# Editing a nanobody against an Actinomycetes protein

Our target was an unannotated protein from Actinomycetes.

Target sequence: MSADSPLPADPSVRRVDITELDILLPACIDMFTSEVGVSPVSGGAGAGYRARIAELIRSGRAFARVDGGRVVFKAEVGTVTEGVCQIQGVWVAPELRGRGLAEPGMAAIVGLARESIAPVVSLYVNDFNTAARKTYAAVGFEQVGTFATVLF

Starting nanobody, numbered sequentially rather than by an antibody scheme: QVQLQESGGGLVQAGGSLRLSCTTSGLKMRAIVLSWFRQAPGEEREFVGAIDGRIGSTDYADSVKGRFTISRDNAKNTFYLQMNSLKTEDTAVYYCAAKIVVPWAPWEEPAYWGQGTQVTVSS

Predicted complex (target, then binder):
Amino acid sequence: MSADSPLPADPSVRRVDITELDILLPACIDMFTSEVGVSPVSGGAGAGYRARIAELIRSGRAFARVDGGRVVFKAEVGTVTEGVCQIQGVWVAPELRGRGLAEPGMAAIVGLARESIAPVVSLYVNDFNTAARKTYAAVGFEQVGTFATVLF
Amino acid sequence: QVQLQESGGGLVQAGGSLRLSCTTSGLKMRAIVLSWFRQAPGEEREFVGAIDGRIGSTDYADSVKGRFTISRDNAKNTFYLQMNSLKTEDTAVYYCAAKIVVPWAPWEEPAYWGQGTQVTVSS
Repeated sequence: MSADSPLPADPSVRRVDITELDILLPACIDMFTSEVGVSPVSGGAGAGYRARIAELIRSGRAFARVDGGRVVFKAEVGTVTEGVCQIQGVWVAPELRGRGLAEPGMAAIVGLARESIAPVVSLYVNDFNTAARKTYAAVGFEQVGTFATVLF
Repeated sequence: QVQLQESGGGLVQAGGSLRLSCTTSGLKMRAIVLSWFRQAPGEEREFVGAIDGRIGSTDYADSVKGRFTISRDNAKNTFYLQMNSLKTEDTAVYYCAAKIVVPWAPWEEPAYWGQGTQVTVSS
């Protein structure tokens, strides 16, 4: 079972282009609301939030698979230190969850981040988030404490 | 729709103990840093301590280190401030405040604040 990792990377996952901001933004809003509990565009905050997503795109830190003009998988790099970057905001379109997109998508983002951002890829892991831990293990992440770090 | 509600304040004798609660709604605990502040009459608001809601790491002001402990209970959406060895100088209104700490947050860190709970330490 462990000998079957890492999974092949989804070749359709790529860097998001700035002209795709309007199709990426709904995925970002859905993910933020799910993780935080409030909408990032409520209370007149929409313009500020849009500008922050545009900054992620322009800095080369936003990655997605786009099918038929719609984002079906995305993640971004949030924190970068010398030699280490951190994956965040992993999201699969709700109607496609449970169909095996997450593992190949994560493998693709790890490869893209290592190629263009930093040689070591990490992410935060919640000790109580069993489903996410299974996905990370299948991709080849190794837990090294409170954080998970890729040892590829 | 975000709400923070402190409870557990009251009158306690010096050397005693008190536990404050901060119940949260409308925010995921793992997305915030929860801080405790206090304000005595005529003074500026003072940082007491904080806990990262995701990993549980804590930080404390020097004036309370070793006496106060911050903890969380994810099942109850509640953070706690355990105050031991209380001194009359600890008398204040105590506030909890939450800061969203995800990198893509659009807000310039306005903390969400509770209304406060009075702690009075008598000699």

Every structure and every effect on binding here was predicted by computation, and none was measured.

## 1. L27P

The first mutant carried L27P, in the binder's CDR1. In terms of predicted binding, this edit made the binder inferior to the starting design, our initial baseline.

Proline restricts the backbone and removes an amide hydrogen, so it may have disturbed the loop. But neither design could be placed reliably on the target, which left us no contacts to explain the result. Leu27 stayed.

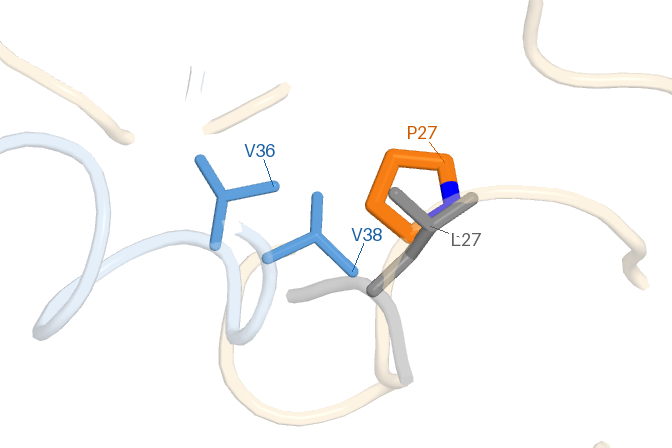
L27P is shown with target Val36 and Val38, with the old side chain in gray, the new one in orange and target residues in blue. Throughout, dashed lines are the polar contacts of just the one model drawn; the text follows the consensus of the predictions, so the two can differ.

## 2. W104A and P106M

Next came two edits in CDR3, W104A and P106M. With both in place, binding was expected to decrease relative to the baseline.

One edit removed a large aromatic ring, and the other exchanged a rigid proline for a flexible methionine. Again there was no trustworthy binding geometry before or after, and we could not tell which edit was responsible. Neither was kept.

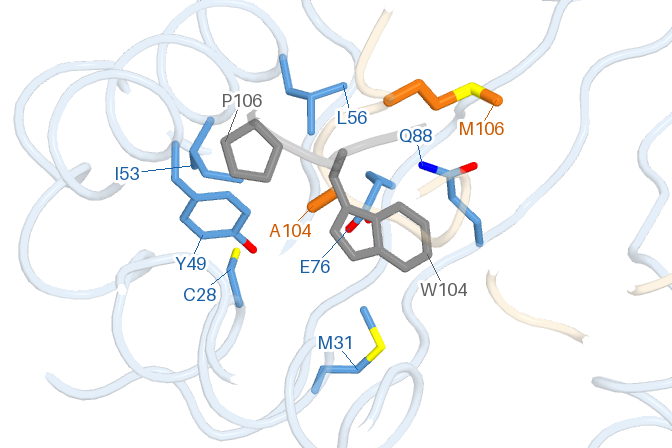
W104A and P106M are shown with target residues including Tyr49, Ile53, Leu56 and Glu76.

## 3. V102Y

The third mutant, also in CDR3, was V102Y. Versus the baseline, it was predicted to bind far better.

For the first time we had a credible complex to look at. The binder's new Tyr102 rested against Phe32, Glu35 and Val36, all on a target helix. Residues three or four apart share a face of a helix, and a broad aromatic ring can plausibly span that face where a short valine cannot. This mutant became the baseline, and Tyr102 was carried forward.

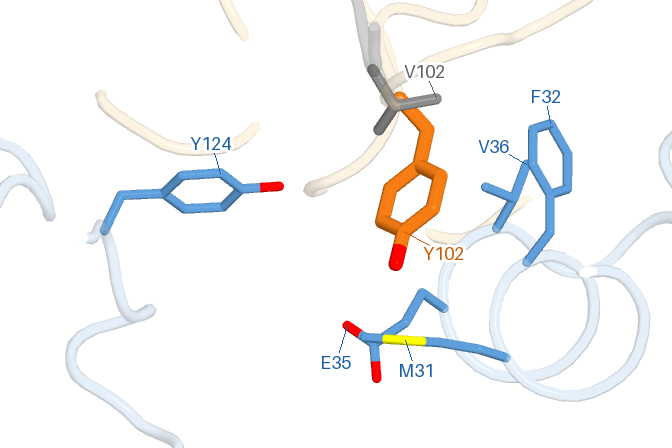
V102Y is shown with target Met31, Phe32, Glu35, Val36 and Tyr124.

## 4. W107Y

Further along CDR3, W107Y exchanged one aromatic residue for another. For binding the target, the model rated this mutant inferior to the baseline.

The binder's Trp107 had nestled against target Phe32, Pro40 and Ala45, a nonpolar patch. Tyrosine lost those contacts and only grazed target Arg52, while the neighbouring binder residue, Pro106, came away from target Pro40. Presumably the smaller, more polar ring could not cover the patch as the indole had. Trp107 was retained.

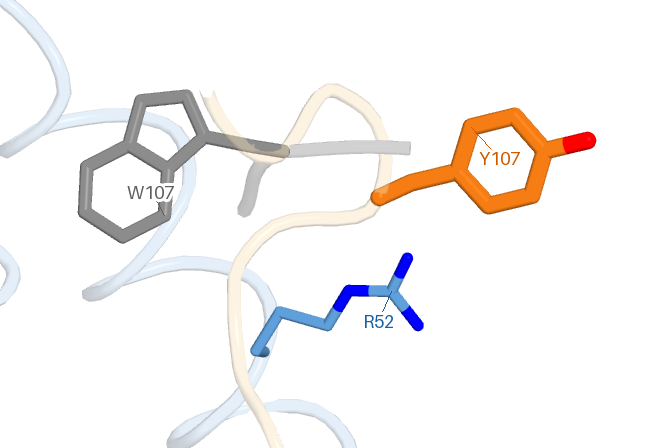
W107Y is shown with target Arg52, with the old binder laid onto the new pose.

## 5. G26M

Back in CDR1, G26M put a long side chain where there had been none. With this edit, binding was expected to stay about level with the baseline.

The binder's Gly26 had only brushed target Val36, Gly37 and Val38, and methionine made similarly faint contact with the first two. A hydrophobic side chain generally helps when it gets buried, and this one apparently found nowhere to go. The baseline stood.

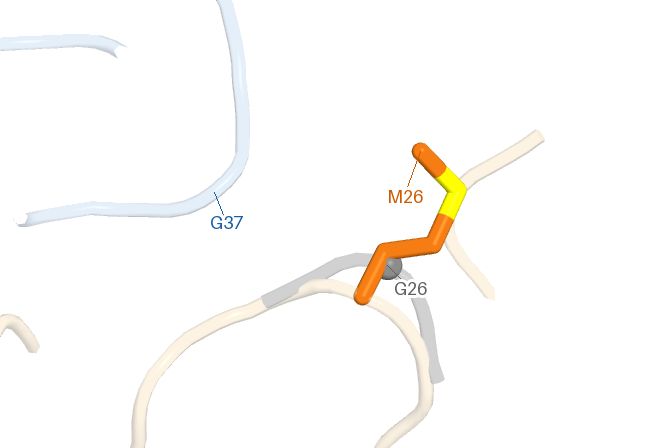
G26M is shown with target Gly37.

## 6. G26N

G26N placed a polar amide at the same position. Against the baseline, this mutant was predicted to bind about equally well.

Asn26 of the binder skimmed the target loop at Gly37 and Val38. So glycine, methionine and asparagine all gave much the same answer, which suggested a tolerant position on the rim of the interface. Gly26 stayed.

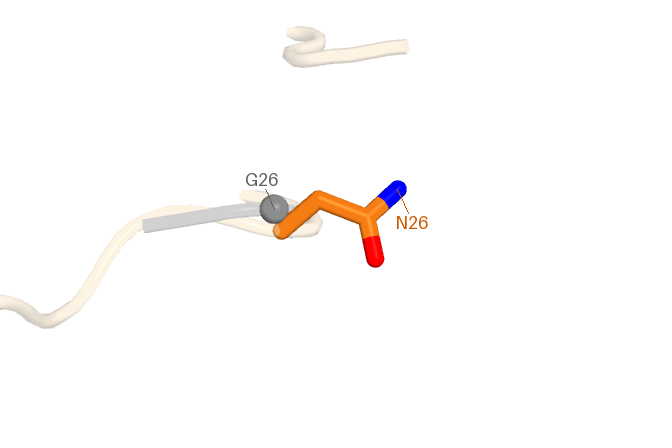
G26N is shown with no target residue close enough to be drawn.

## 7. R30K and A105Y

This mutant combined R30K in CDR1 with A105Y in CDR3. In terms of modelled binding, the pair left the binder inferior to the baseline.

The binder's Arg30 had made glancing contact with target Ser34, Glu35, Asn126 and Phe128, whereas lysine found no steady partner. Its Ala105 had sat against target Phe32, with a backbone hydrogen bond to target Arg52. Tyrosine kept the first contact and lost the second.

The neighbours shifted too. Binder Trp104 lost its contact with target Arg52 and its hydrogen bond to target Glu76, and binder Pro106 traded target Pro40 for Arg52. Extra bulk at 105 may have displaced the loop, but the two edits were not separated. The pair was dropped.

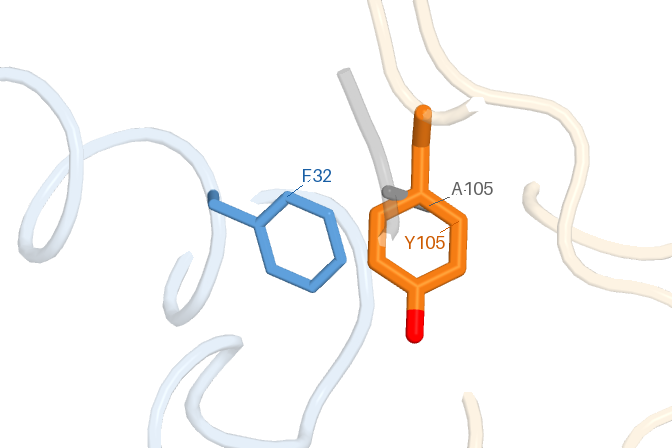
A105Y is shown with target Phe32.

## 8. R54L

In CDR2, R54L replaced a charged side chain with a hydrophobic one. Once this edit was made, binding was expected to remain roughly level with the baseline.

The binder's Arg54 had held no consistent contact, while leucine settled against Tyr124 and Asn126 in a target loop. The contacts did not explain why that brought no gain, a useful reminder that more contact need not mean a better design. Arg54 was retained.

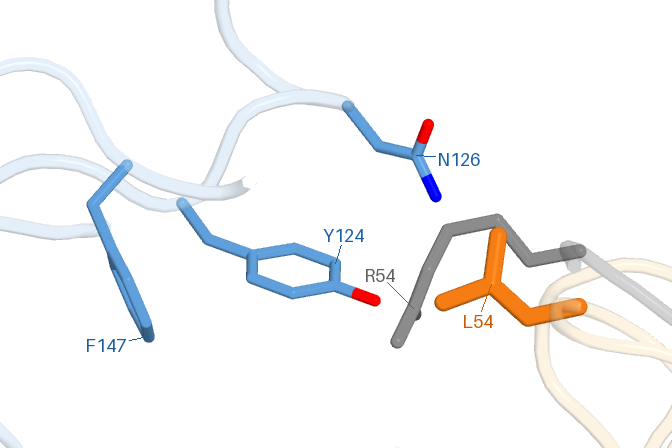
R54L is shown with target Tyr124, Asn126 and Phe147.

## 9. E108D

E108D shortened an acidic side chain in CDR3 by one carbon. Compared with the baseline, the mutant was computed to bind about as well.

The binder's Glu108 had formed a salt bridge with Arg52, on a target helix, and aspartate formed it too. Arginine is long and flexible, which probably let the charges meet at either length. The baseline kept Glu108.

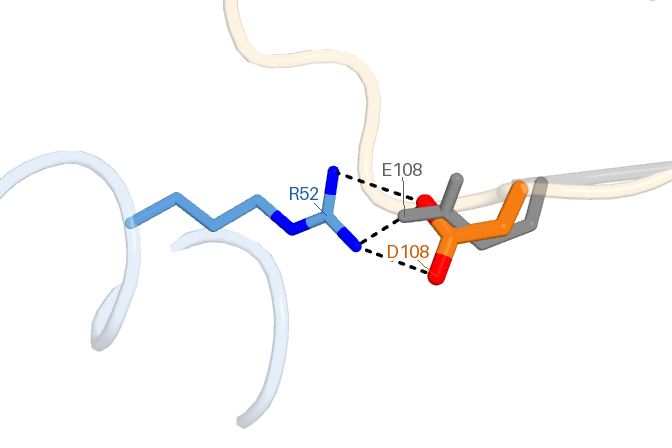
E108D is shown with target Arg52.

## 10. L27D and E108R

Here L27D put a negative charge into CDR1, and E108R reversed a charge in CDR3. In predicted binding, these edits made the binder far inferior to the baseline.

Before, binder Leu27 had leaned on target Val38, and binder Glu108 had paired with target Arg52. Afterwards, the model could no longer place the binder with confidence. Either edit offered a plausible cause, since one set a charge beside a nonpolar side chain and the other set arginine opposite arginine. This mutant alone could not distinguish them, and both were discarded.

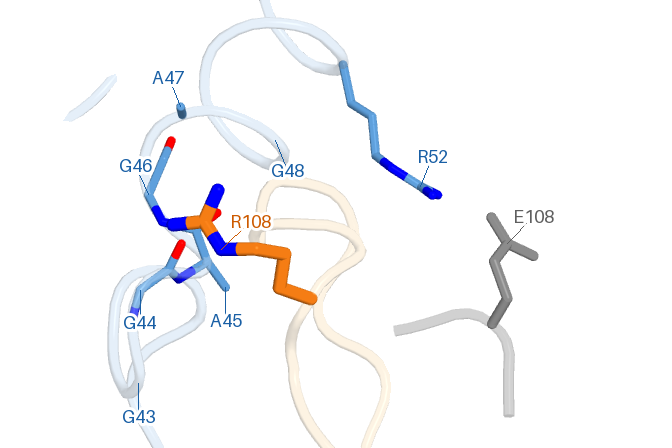
E108R is shown with target Gly43 through Gly48 and Arg52, with the mutant laid onto the earlier design's pose.

## 11. I100T

Near the start of CDR3 came I100T. With this edit, binding was expected to fall sharply relative to the baseline.

The binder's Ile100 had pressed against target Val36, and with threonine no reliable complex emerged. Both side chains branch at the beta carbon, but threonine is smaller and carries a hydroxyl. The likely lesson was that Val36, which binder Tyr102 also touched, needed nonpolar cover from this position. Ile100 stayed.

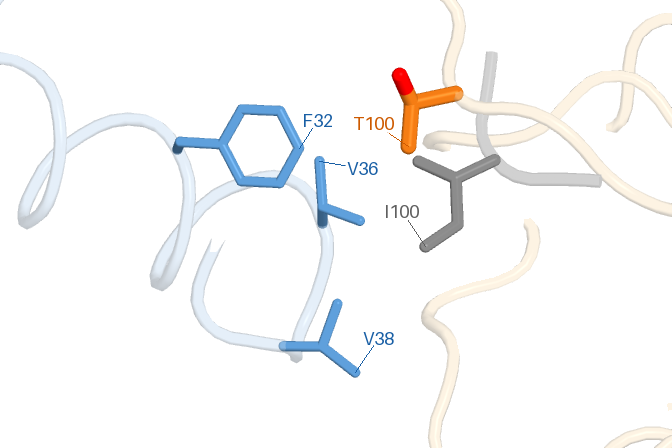
I100T is shown with target Phe32, Val36 and Val38.

## 12. L27D

Then L27D appeared on its own. Versus the baseline, it was predicted to bind far worse.

Where binder Leu27 had met target Val38, aspartate left us without a dependable binding geometry, perhaps because a carboxylate is costly to pull out of water against a valine. Notice what this told us about the tenth mutant: L27D was sufficient for a large loss, so the effect of E108R remained unknown. The baseline was unchanged.

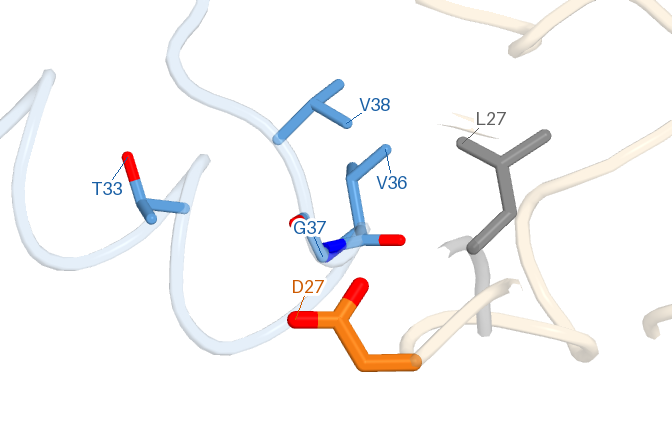
L27D is shown with target Thr33, Val36, Gly37 and Val38, with the mutant laid onto the earlier design's pose.

## 13. Y102F

Y102F removed the hydroxyl from the tyrosine introduced into CDR3. As far as modelled binding went, the edit left the binder on par with the baseline.

The binder's Phe102 kept the contacts with target Phe32, Glu35 and Val36, and added Met31 on the same helix. That supported the idea that the advantage over valine came from the aromatic ring, with the hydroxyl contributing little. Tyr102 remained in place.

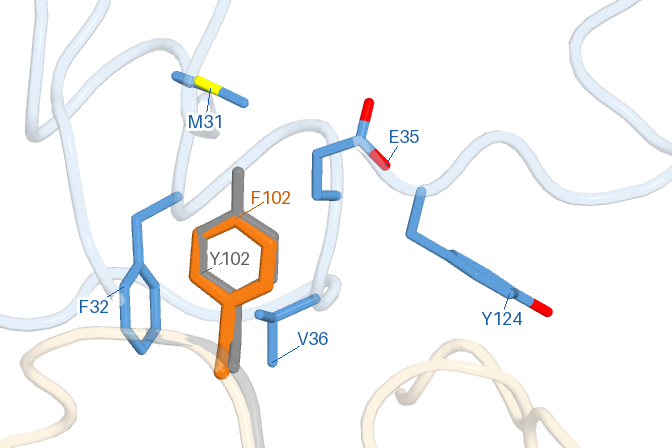
Y102F is shown with target Met31, Phe32, Glu35, Val36 and Tyr124.

## 14. L27Y

L27Y brought an aromatic ring into CDR1. With tyrosine there, binding was expected to drop far below the baseline.

The binder's Leu27 had fitted against target Val38, but the mutant had no convincing placement. Tyrosine is uncharged, so charge could not be the whole story at this position. Taken with proline and aspartate, it suggested that leucine's size and shape mattered along with its hydrophobicity, either for meeting Val38 or for holding CDR1 in shape. Leu27 stayed.

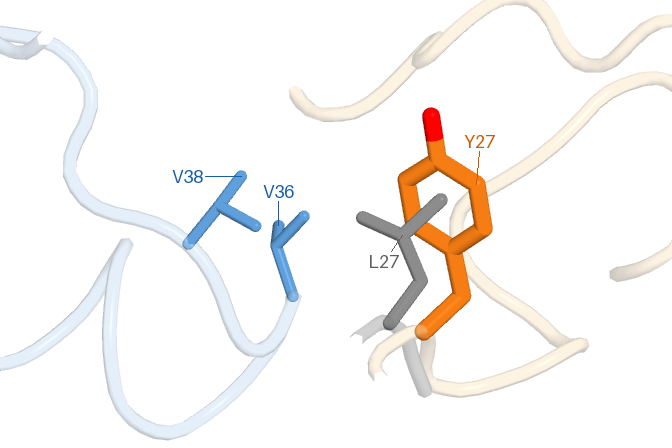
L27Y is shown with target Val36 and Val38.

## 15. L27F and A105Y

This mutant paired L27F in CDR1 with A105Y in CDR3. In terms of computed binding, it was far inferior to the baseline.

Binder Leu27 had contacted target Val38, and binder Ala105 had engaged target Phe32 and Arg52. With two larger rings, the complex became too uncertain to read. A105Y had still allowed a defined complex in the seventh mutant, and other replacements of Leu27 had fared badly, so L27F was a reasonable suspect, though it was never tested alone. Neither edit was kept.

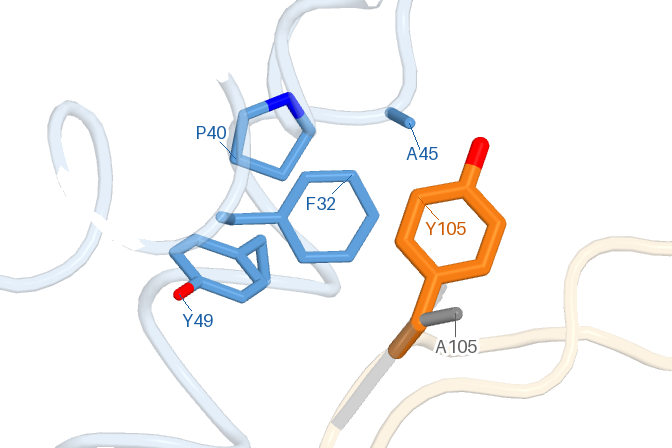
A105Y is shown with target Phe32, Pro40, Ala45 and Tyr49.

## 16. R30K and W104L

R30K returned in CDR1, this time with W104L in CDR3. Versus the baseline, the mutant was predicted to bind better.

In place of arginine's glancing contacts, binder Lys30 formed a salt bridge with Asp127 in a target loop. Binder Trp104 had lain against target Arg52, Ile53 and Leu56 and hydrogen-bonded to Glu76 on a strand. The smaller leucine kept only Leu56, a natural nonpolar partner, so the tryptophan's other contacts were apparently dispensable here.

The salt bridge may have helped, or leucine may have let CDR3 settle more comfortably. Recall that Lys30 made no such bridge in the seventh mutant, so its role seemed to depend on context, and neither edit could take the credit alone. Both were carried forward.

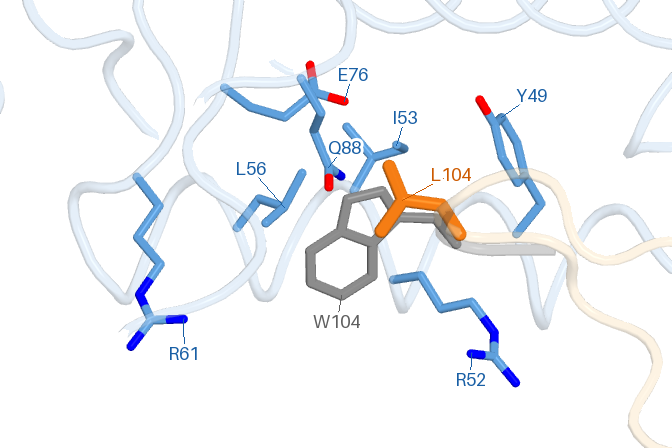
W104L is shown with target residues including Arg52, Ile53, Leu56 and Glu76.

## The final design and what the target asked for

The best design overall carried R30K, V102Y and W104L. It was predicted to bind far better than the start, although its modelled interface was only moderately confident.

Final sequence: QVQLQESGGGLVQAGGSLRLSCTTSGLKMKAIVLSWFRQAPGEEREFVGAIDGRIGSTDYADSVKGRFTISRDNAKNTFYLQMNSLKTEDTAVYYCAAKIVYPLAPWEEPAYWGQGTQVTVSS

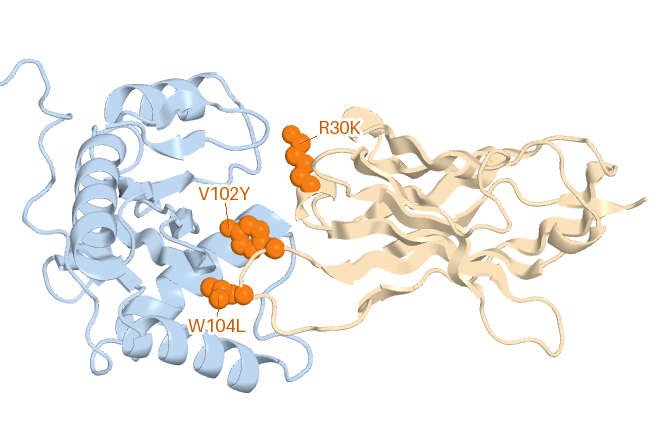
The whole final complex is shown with the target in pale blue, the binder in pale orange and the side chains changed by R30K, V102Y and W104L as orange spheres.

So what did this target want? Above all, the predictions favored nonpolar cover for its helix at Phe32 and Val36 and for the loop that followed. On the binder, that meant an aromatic ring at 102, either tyrosine or phenylalanine, along with Ile100 against target Val36, Leu27 against target Val38, and Trp107 across target Phe32, Pro40 and Ala45.

Around that core, they favored binder Lys30 and Leu104 as a pair, facing target Asp127 and Leu56, and accepted either acid at 108 opposite target Arg52. Binder positions 26 and 54 tolerated the edits tried, although Arg54 did hydrogen-bond to target Tyr124 in the final complex. Binder Lys28 bonded to the target backbone at Ser34 and Val36, but its importance was never tested.

The changes to avoid, by these predictions, were proline, aspartate or tyrosine at 27, a small polar residue at 100, a smaller ring at 107 and, less certainly, bulk at 105. At the core, they favored hydrophobic side chains of a size and shape that suited each position.